# A minibinder on the protein component of ribonuclease P

A phenylalanine marks this site on the ribonuclease P protein component of *Geotalea uraniireducens*. It projects from a helix beside a β-sheet, amid many arginines and lysines. The 73-residue starting minibinder meets this surface with two helices, a strand and an acidic loop. Every structure and outcome here is computed, with no affinity measurement behind it.

Target sequence: MKQFAFPKYERLLKRSEFVQFTNARQRIHTAHFILLWTHTEDSTLKIGITVSRKVGNSVIRNRVKRLVREFYRLNKSRFVMAHYNIIAKKGAEQLDFQRLSRELANVLERLHK

Starting binder: QSELEIVDELIMSLLIRLEEQGQIDMEFIGEEAEEGEEGEELEEETEESEILYDLYERALDRYDRLEAEIAAQ

The two are predicted to dock like this:
């Protein structure tokens, strides 16, 4: 069961993957996000959500993360099997779900072309 | 190497340095969404991290301007 995953390993993996993805060659900049992605040999899907301090305080940042999580949940089948880092830029805190979804969905369409 | 690529690499290096200073809030989505699992608070801002953020924001603005110039050609 996934509920007793080992948080220490997840934190270590989180830092390592952040650095790896930030060096990735596949990058798309949008108005409110930078999407980084890397193909995986094991055909797994993993999504990193990165929010800079300038987006806001912890409450504001957690809201942006929740909206990105909801987008992923509703659109999981549209992601190619890869590891992604979705970096929210200053201004992303002003988006509602509809606008955030439209922006990220457009990025996913560019990945499939 | 084009100016757009140079600025993009600068943005990425600044993000890495900000993460090293505890200034980046990050989360990975697996098979679970855990509402009760809050990330740690970010480290305190320092004069260095404030300078790094200023450079990061300026680089993002430069990237956007360069991208718009290319699209206008």
């Amino acid at each position: 069961m996934k509920q007793f995953a080992f948080p220490k390993y997840e934190r270590l993996l989180k830092r390592s993957e952040f650095v790896q993805f930030t060096n990735a060659r596949q990058r798309i900049h949008t108005a409110h996000f930078i999407l980084l992605w890397t193909h995986t040999e094991d055909s797994t899907l993993k999504i990193g959500i990165t929010v800079s301090r300038k987006v806001g305080n912890s409450v504001i940042r957690n809201r942006v993360k929740r909206l990105v999580r909801e987008f992923y949940r509703l659109n999981k089948s549209r992601f190619v099997m890869a590891h992604y880092n979705i970096i929210a830029k200053k201004g992303a805190e002003q988006l509602d779900f509809q606008r955030l979804s439209r922006e990220l969905a457009n990025v996913l369409e560019r990945l499939h072309k | 190497q084009s100016e757009l690529e140079i600025v993009d690499e600068l943005i990425m290096s600044l993000l890495i340095r900000l993460e090293e200073q505890g200034q980046i809030d990050m989360e990975f989505i697996g098979e679970e969404a855990e509402e009760g699992e809050e990330g740690e608070e970010l480290e305190e801002e320092t004069e260095e991290s404030e300078i790094l953020y200023d450079l990061y924001e300026r680089a993002l603005d430069r990237y956007d301007r360069l991208e718009a110039e290319i699209a206008a050609q």

Each step substitutes binder residues in the current lead, the best design so far, and is compared with it.

## The strand and the charged rim

Step 1 combines p.Asp25Glu and p.Phe28Pro, and the predicted effect is negative. Glu25 keeps the backbone hydrogen bond to target Val51 and the salt bridges to Arg61 and Lys65, but packs less. Phe28 lies against target Glu17, Phe21, Lys46 and Gly48, whereas proline only grazes the surface. Losing the ring is a likely cost.

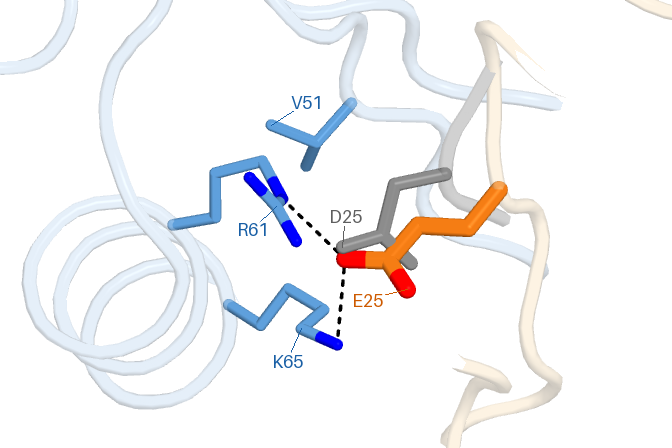
p.Asp25Glu near Val51, Arg61 and Lys65, with the old side chain gray, the new one orange and target residues blue. These views use one predicted model apiece and draw its polar contacts as dashes; the text goes by what most predictions agree on, which may be fewer bonds.

Step 2, with p.Asp8Arg, p.Glu19Gln and p.Tyr53Phe, is expected to hurt. Arg8 puts like charge beside target Arg27, where aspartate forms a salt bridge. Gln19 loses the bridge to target Arg15, and Phe53 lacks the hydroxyl that bonds to the backbone of target Arg53. Any of these could contribute.

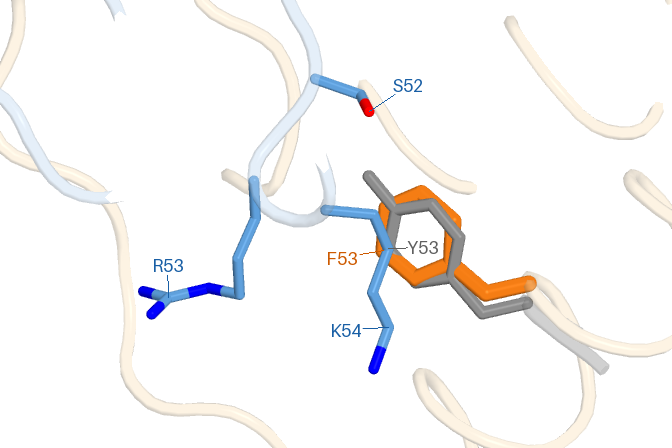
p.Tyr53Phe beside target Ser52, Arg53 and Lys54.

In step 3, p.Glu19Leu and p.Glu41Thr have a neutral predicted effect. Leu19 gives up the salt bridge but packs against target Lys14 and Arg15, which may compensate. Position 41 has no steady contact either way.

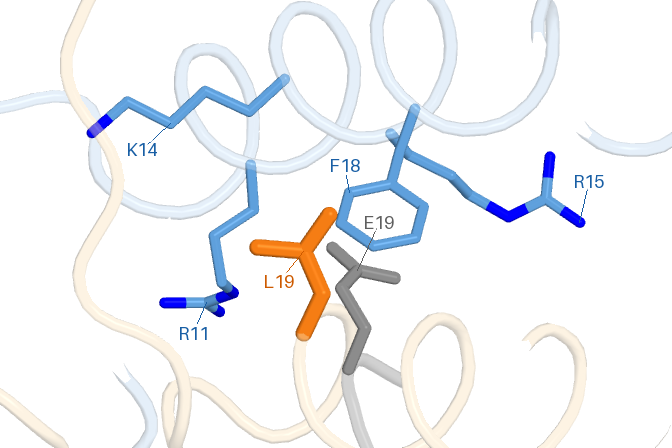
p.Glu19Leu with target Arg11, Lys14, Arg15 and Phe18.

## The helices and the acidic loop

Step 4 brings p.Glu9Asp, p.Leu15Asp and p.Glu43Leu, which are expected to hurt greatly. No reliable complex emerges, so new contacts cannot be read. In the current lead, Glu9 pairs with target Arg25, Leu15 brushes target Phe18, Thr22 and Ile87, and the Glu43 backbone bonds to target Arg53.

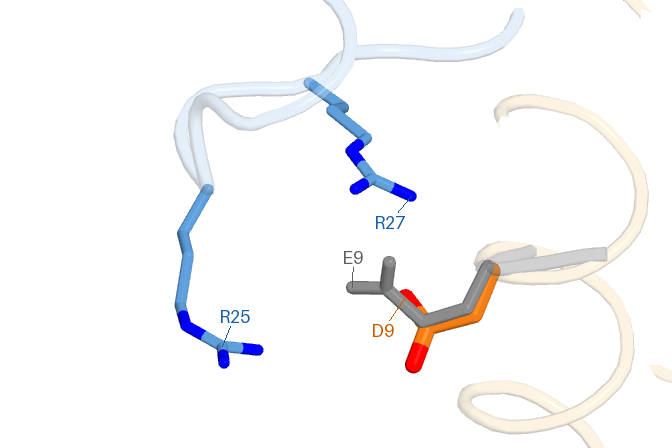
p.Glu9Asp near target Arg25 and Arg27.

For p.Glu20Leu, p.Glu41Tyr and p.Leu60Trp in step 5, the predicted effect is strongly negative, again without a dependable pose. Of the original residues, only Leu60 packs firmly, against target Lys89. Tryptophan might crowd that spot, but the contacts do not establish a cause.

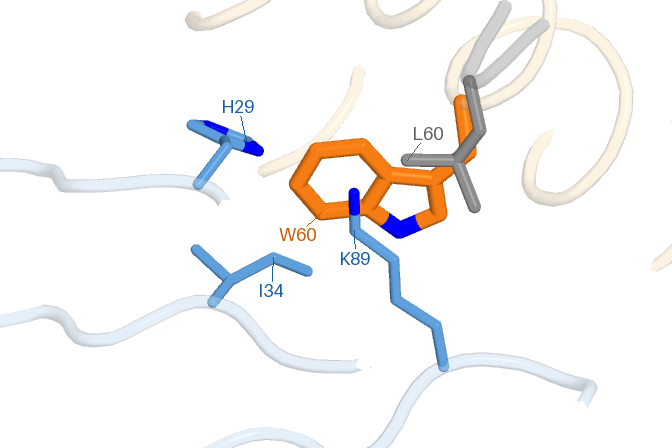
p.Leu60Trp with target His29, Ile34 and Lys89.

Step 6 joins p.Leu15Asp, p.Glu41Pro and p.Glu44Ile, and is expected to hurt badly. Its placement is also unresolved, although the replaced glutamates make little or no contact. Asp15, shared with step 4, is a suspect, since burying a carboxylate near nonpolar side chains is costly.

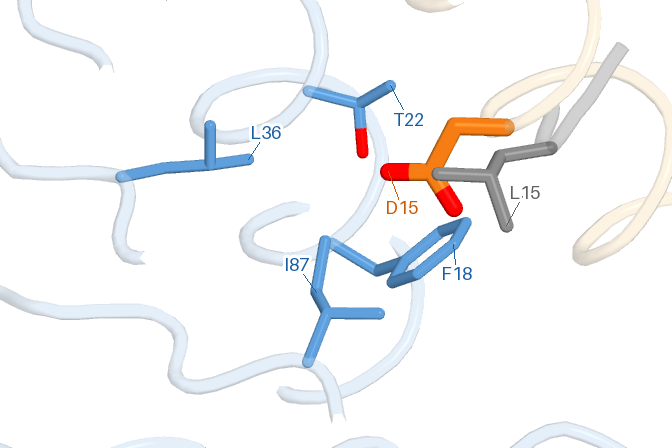
p.Leu15Asp overlaid on the current lead's pose, with target Phe18, Thr22, Leu36 and Ile87.

## Where the strand meets the target's helix

The predicted effect of step 7, p.Phe28His with p.Tyr63His, is negligible. His28 packs less widely but stays against target Phe21 and bonds to Glu17. His63 adds a hydrogen bond to its packing on target His29. These polar rings seem to be adequate replacements, and the starting design remains the lead.

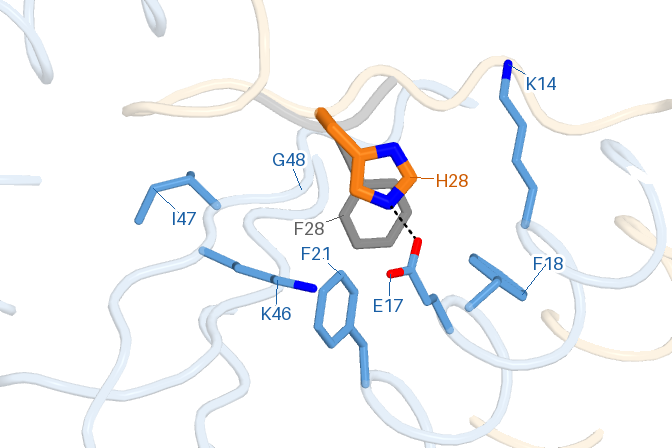
p.Phe28His among target Lys14, Glu17, Phe18, Phe21, Lys46, Ile47 and Gly48.

Step 8 makes p.Asp25Glu, p.Met26Phe and p.Phe28Trp, and is expected to help. Met26 lies along target Lys14, Arg15 and Phe18, while Phe26 reaches Phe18, Phe21, Gly48 and Asn85. Trp28 keeps the old ring's contacts, adds target Ile47 and donates a hydrogen bond to Glu17. Glu25 retains its salt bridges. Fuller aromatic packing plausibly explains the gain, though no substitution is isolated. This variant becomes the current lead.

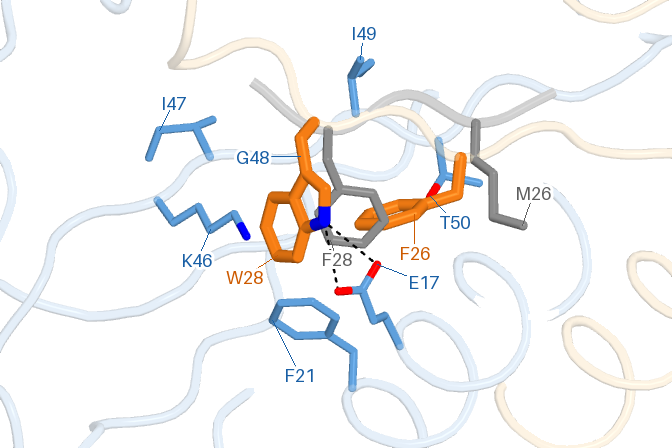
p.Phe28Trp and p.Met26Phe with target Glu17, Phe21, Lys46, Ile47, Gly48, Ile49 and Thr50.

## The first helix and the sheet edge

With p.Leu15Asn and p.Ile16Gln, step 9 has a negative predicted effect. Leu15 now packs against target Phe18, which asparagine only skims. Gln16 trades packing on target Thr22 for a hydrogen bond to it and contact with Val19. Amides probably suit this largely nonpolar patch less well.

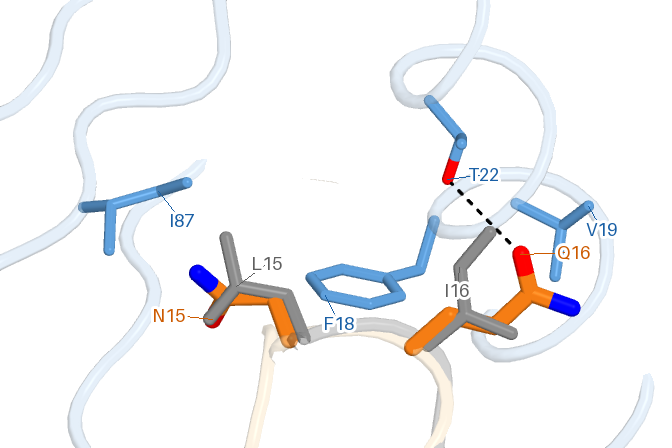
p.Ile16Gln and p.Leu15Asn facing target Phe18, Val19, Thr22 and Ile87.

Step 10, comprising p.Arg17Met, p.Glu27Val and p.Tyr53Pro, is expected to change little. Val27 loses salt bridges to target Lys65 and Arg69 but preserves the backbone bond to Ile49. Pro53 keeps only its packing on target Lys54, and binder position 17 makes no steady contact. A new bridge from Asp64 to target Lys89 may offset some losses.

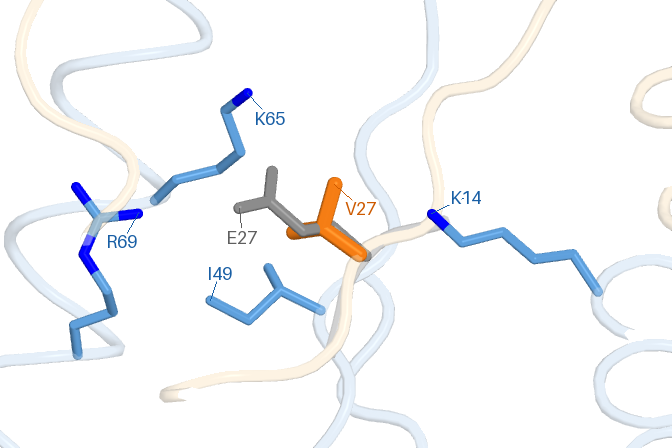
p.Glu27Val near target Lys14, Ile49, Lys65 and Arg69.

In step 11, p.Glu20Asp, p.Glu41Lys and p.Glu57Lys leave predicted binding about level. Asp20 gains a salt bridge to target Arg15. Neither lysine contacts the target steadily, and the glutamates they replace contribute little, which may explain why reversed charges are tolerated.

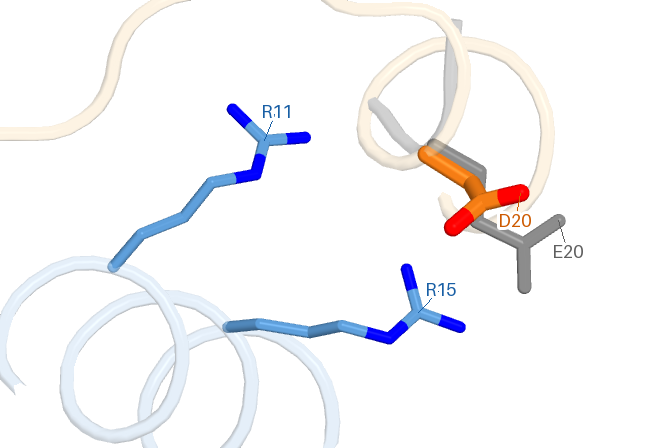
p.Glu20Asp beside target Arg11 and Arg15.

Step 12 applies p.Met12Ser, p.Glu19Leu and p.Glu40Ile, and the predicted effect is negative. Ser12 bonds to target Thr22 and Arg27 but loses methionine's packing on Arg27 and Leu36. Leu19 forfeits its salt bridge, and Ile40 swaps a backbone bond to target Arg61 for contact with Phe18. Since Leu19 is tolerated in step 3, the other substitutions are likelier causes.

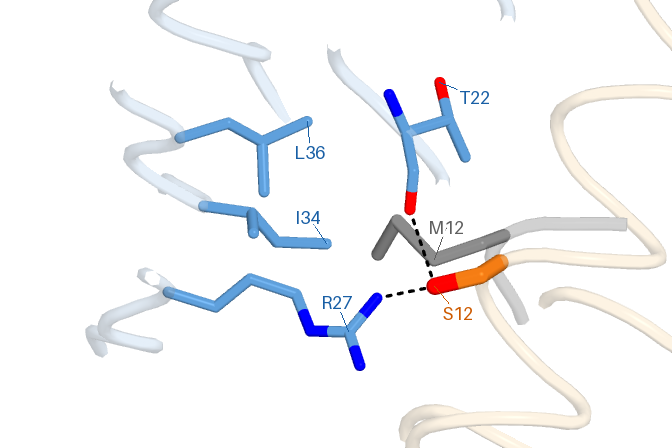
p.Met12Ser with target Thr22, Arg27, Ile34 and Leu36.

The substitutions of step 13, p.Glu9Asp and p.Glu27Ile, are expected to help. Asp9 maintains salt bridges to target Arg25 and Arg27, so it seems an unlikely cause of step 4's result. Ile27 drops glutamate's bridges, keeps the backbone bond and packs against target Ile49 and Lys65. Its branched side chain suits a strand and reaches further than valine, perhaps accounting for the gain. Both substitutions pass into the current lead.

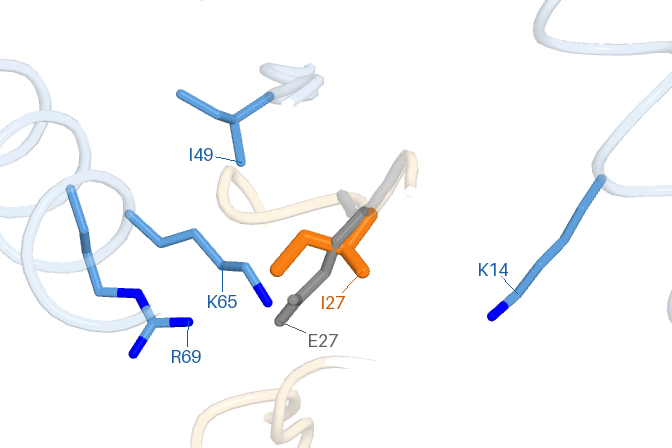
p.Glu27Ile near target Lys14, Ile49, Lys65 and Arg69.

## Around the target's phenylalanines

Step 14 pairs p.Leu15Tyr with p.Glu34Gln and is expected to hurt. Tyr15 extends beyond target Phe18 to Thr50 and Ile87, while binder position 34 stays without steady contact. Phe26 loses its packing on target Phe21, so the bulkier ring may disturb its neighbors.

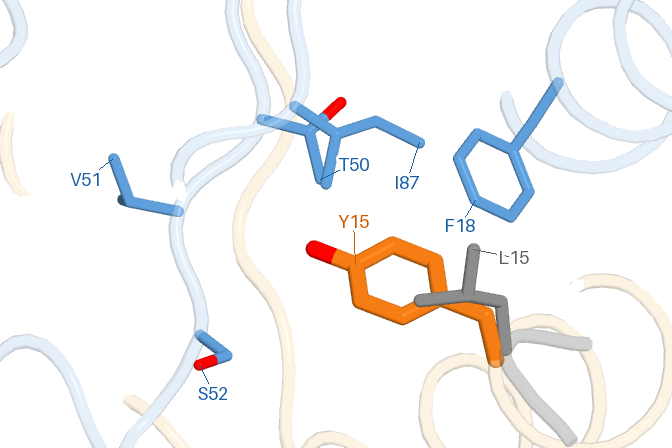
p.Leu15Tyr with target Phe18, Thr50, Val51, Ser52 and Ile87.

For step 15, p.Asp8Asn, p.Ile16Val and p.Gly30Glu, the predicted effect is neutral. Asn8 hydrogen-bonds to target Arg27 and His29 without a salt bridge, and Asp9 loses its bridges too. Val16 keeps target Thr22 but not Val19. Glu30 bonds to and packs against target Tyr72, possibly balancing the losses.

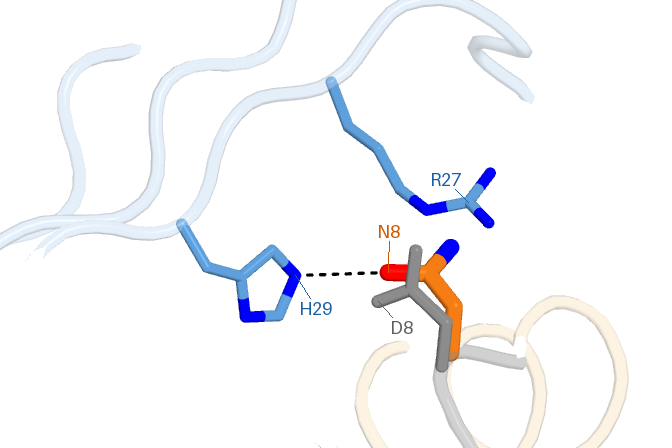
p.Asp8Asn beside target Arg27 and His29.

Step 16 introduces p.Ile24Leu, p.Glu38Asp and p.Tyr53His, with no appreciable predicted effect. Leu24 covers target Phe18, Thr50 and Ser52 as isoleucine does, and Asp38 loses only glancing contacts. His53 sheds tyrosine's hydrogen bonds but stays on target Lys54. Phe26 also loses aromatic packing, so the contacts do not fully explain the level result.

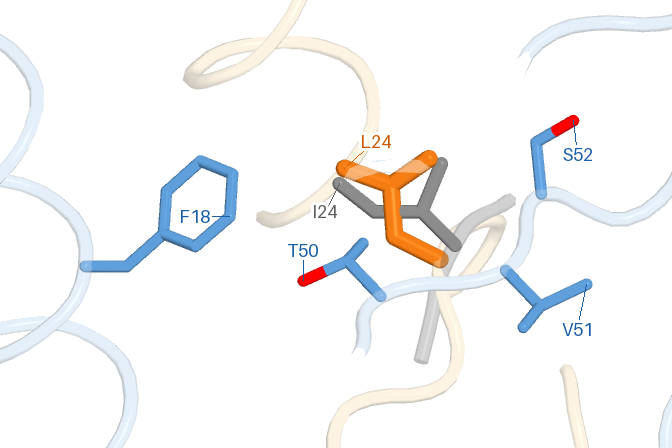
p.Ile24Leu against target Phe18, Thr50, Val51 and Ser52.

In step 17, p.Trp28Tyr, p.Tyr56Val and p.Tyr63Thr are expected to hurt severely. The binder shifts, and Tyr28 holds only target Lys46, abandoning tryptophan's other partners. Val56 loses light contact with target Ile34 and Ile87, while Thr63 still meets His29. The binder's first helix also loses packing. Shrinking these aromatic residues together may unseat the binder.

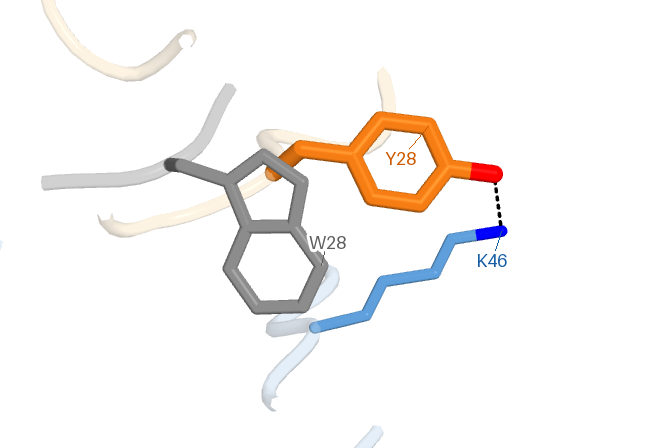
p.Trp28Tyr near target Lys46, with the previous binder overlaid on the new pose.

## The interface as a whole

The best design comes from step 13. It carries p.Glu9Asp, p.Asp25Glu, p.Met26Phe, p.Glu27Ile and p.Phe28Trp, and is predicted to bind better than the start, with a confidently modelled interface.

Final binder: QSELEIVDDLIMSLLIRLEEQGQIEFIWIGEEAEEGEEGEELEEETEESEILYDLYERALDRYDRLEAEIAAQ

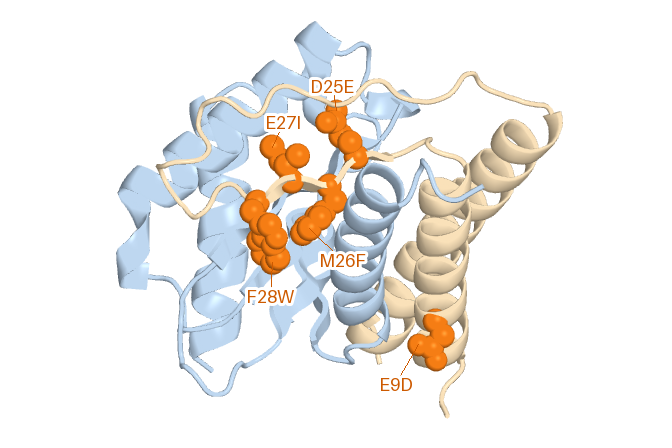
The final complex, with the target pale blue, the binder pale orange and side chains that differ from the start as orange spheres.

The predictions favor a binder whose residues 25, 27 and 29 pair by backbone with target Val51, Ile49 and Ile47. Along this strand they favor aliphatic side chains at 24 and 27, an acid at 25 facing target Arg61 and Lys65, and phenylalanine at 26 with tryptophan at 28 around target Phe21.

On the first helix, the favored pattern is medium-sized nonpolar residues at 12, 15 and 16, covering target Phe18, Thr22 and Leu36. Acids at 8, 9 and 19 complement nearby target arginines, though individual salt bridges appear expendable. Binder positions 41 and 53 accept several side chains.

The predictions argue against proline at 28, arginine at 8, serine at 12, and aspartate, asparagine or tyrosine at 15, as well as shrinking 28, 56 and 63 together. Each of these preferences is inferred from substitutions made in combination.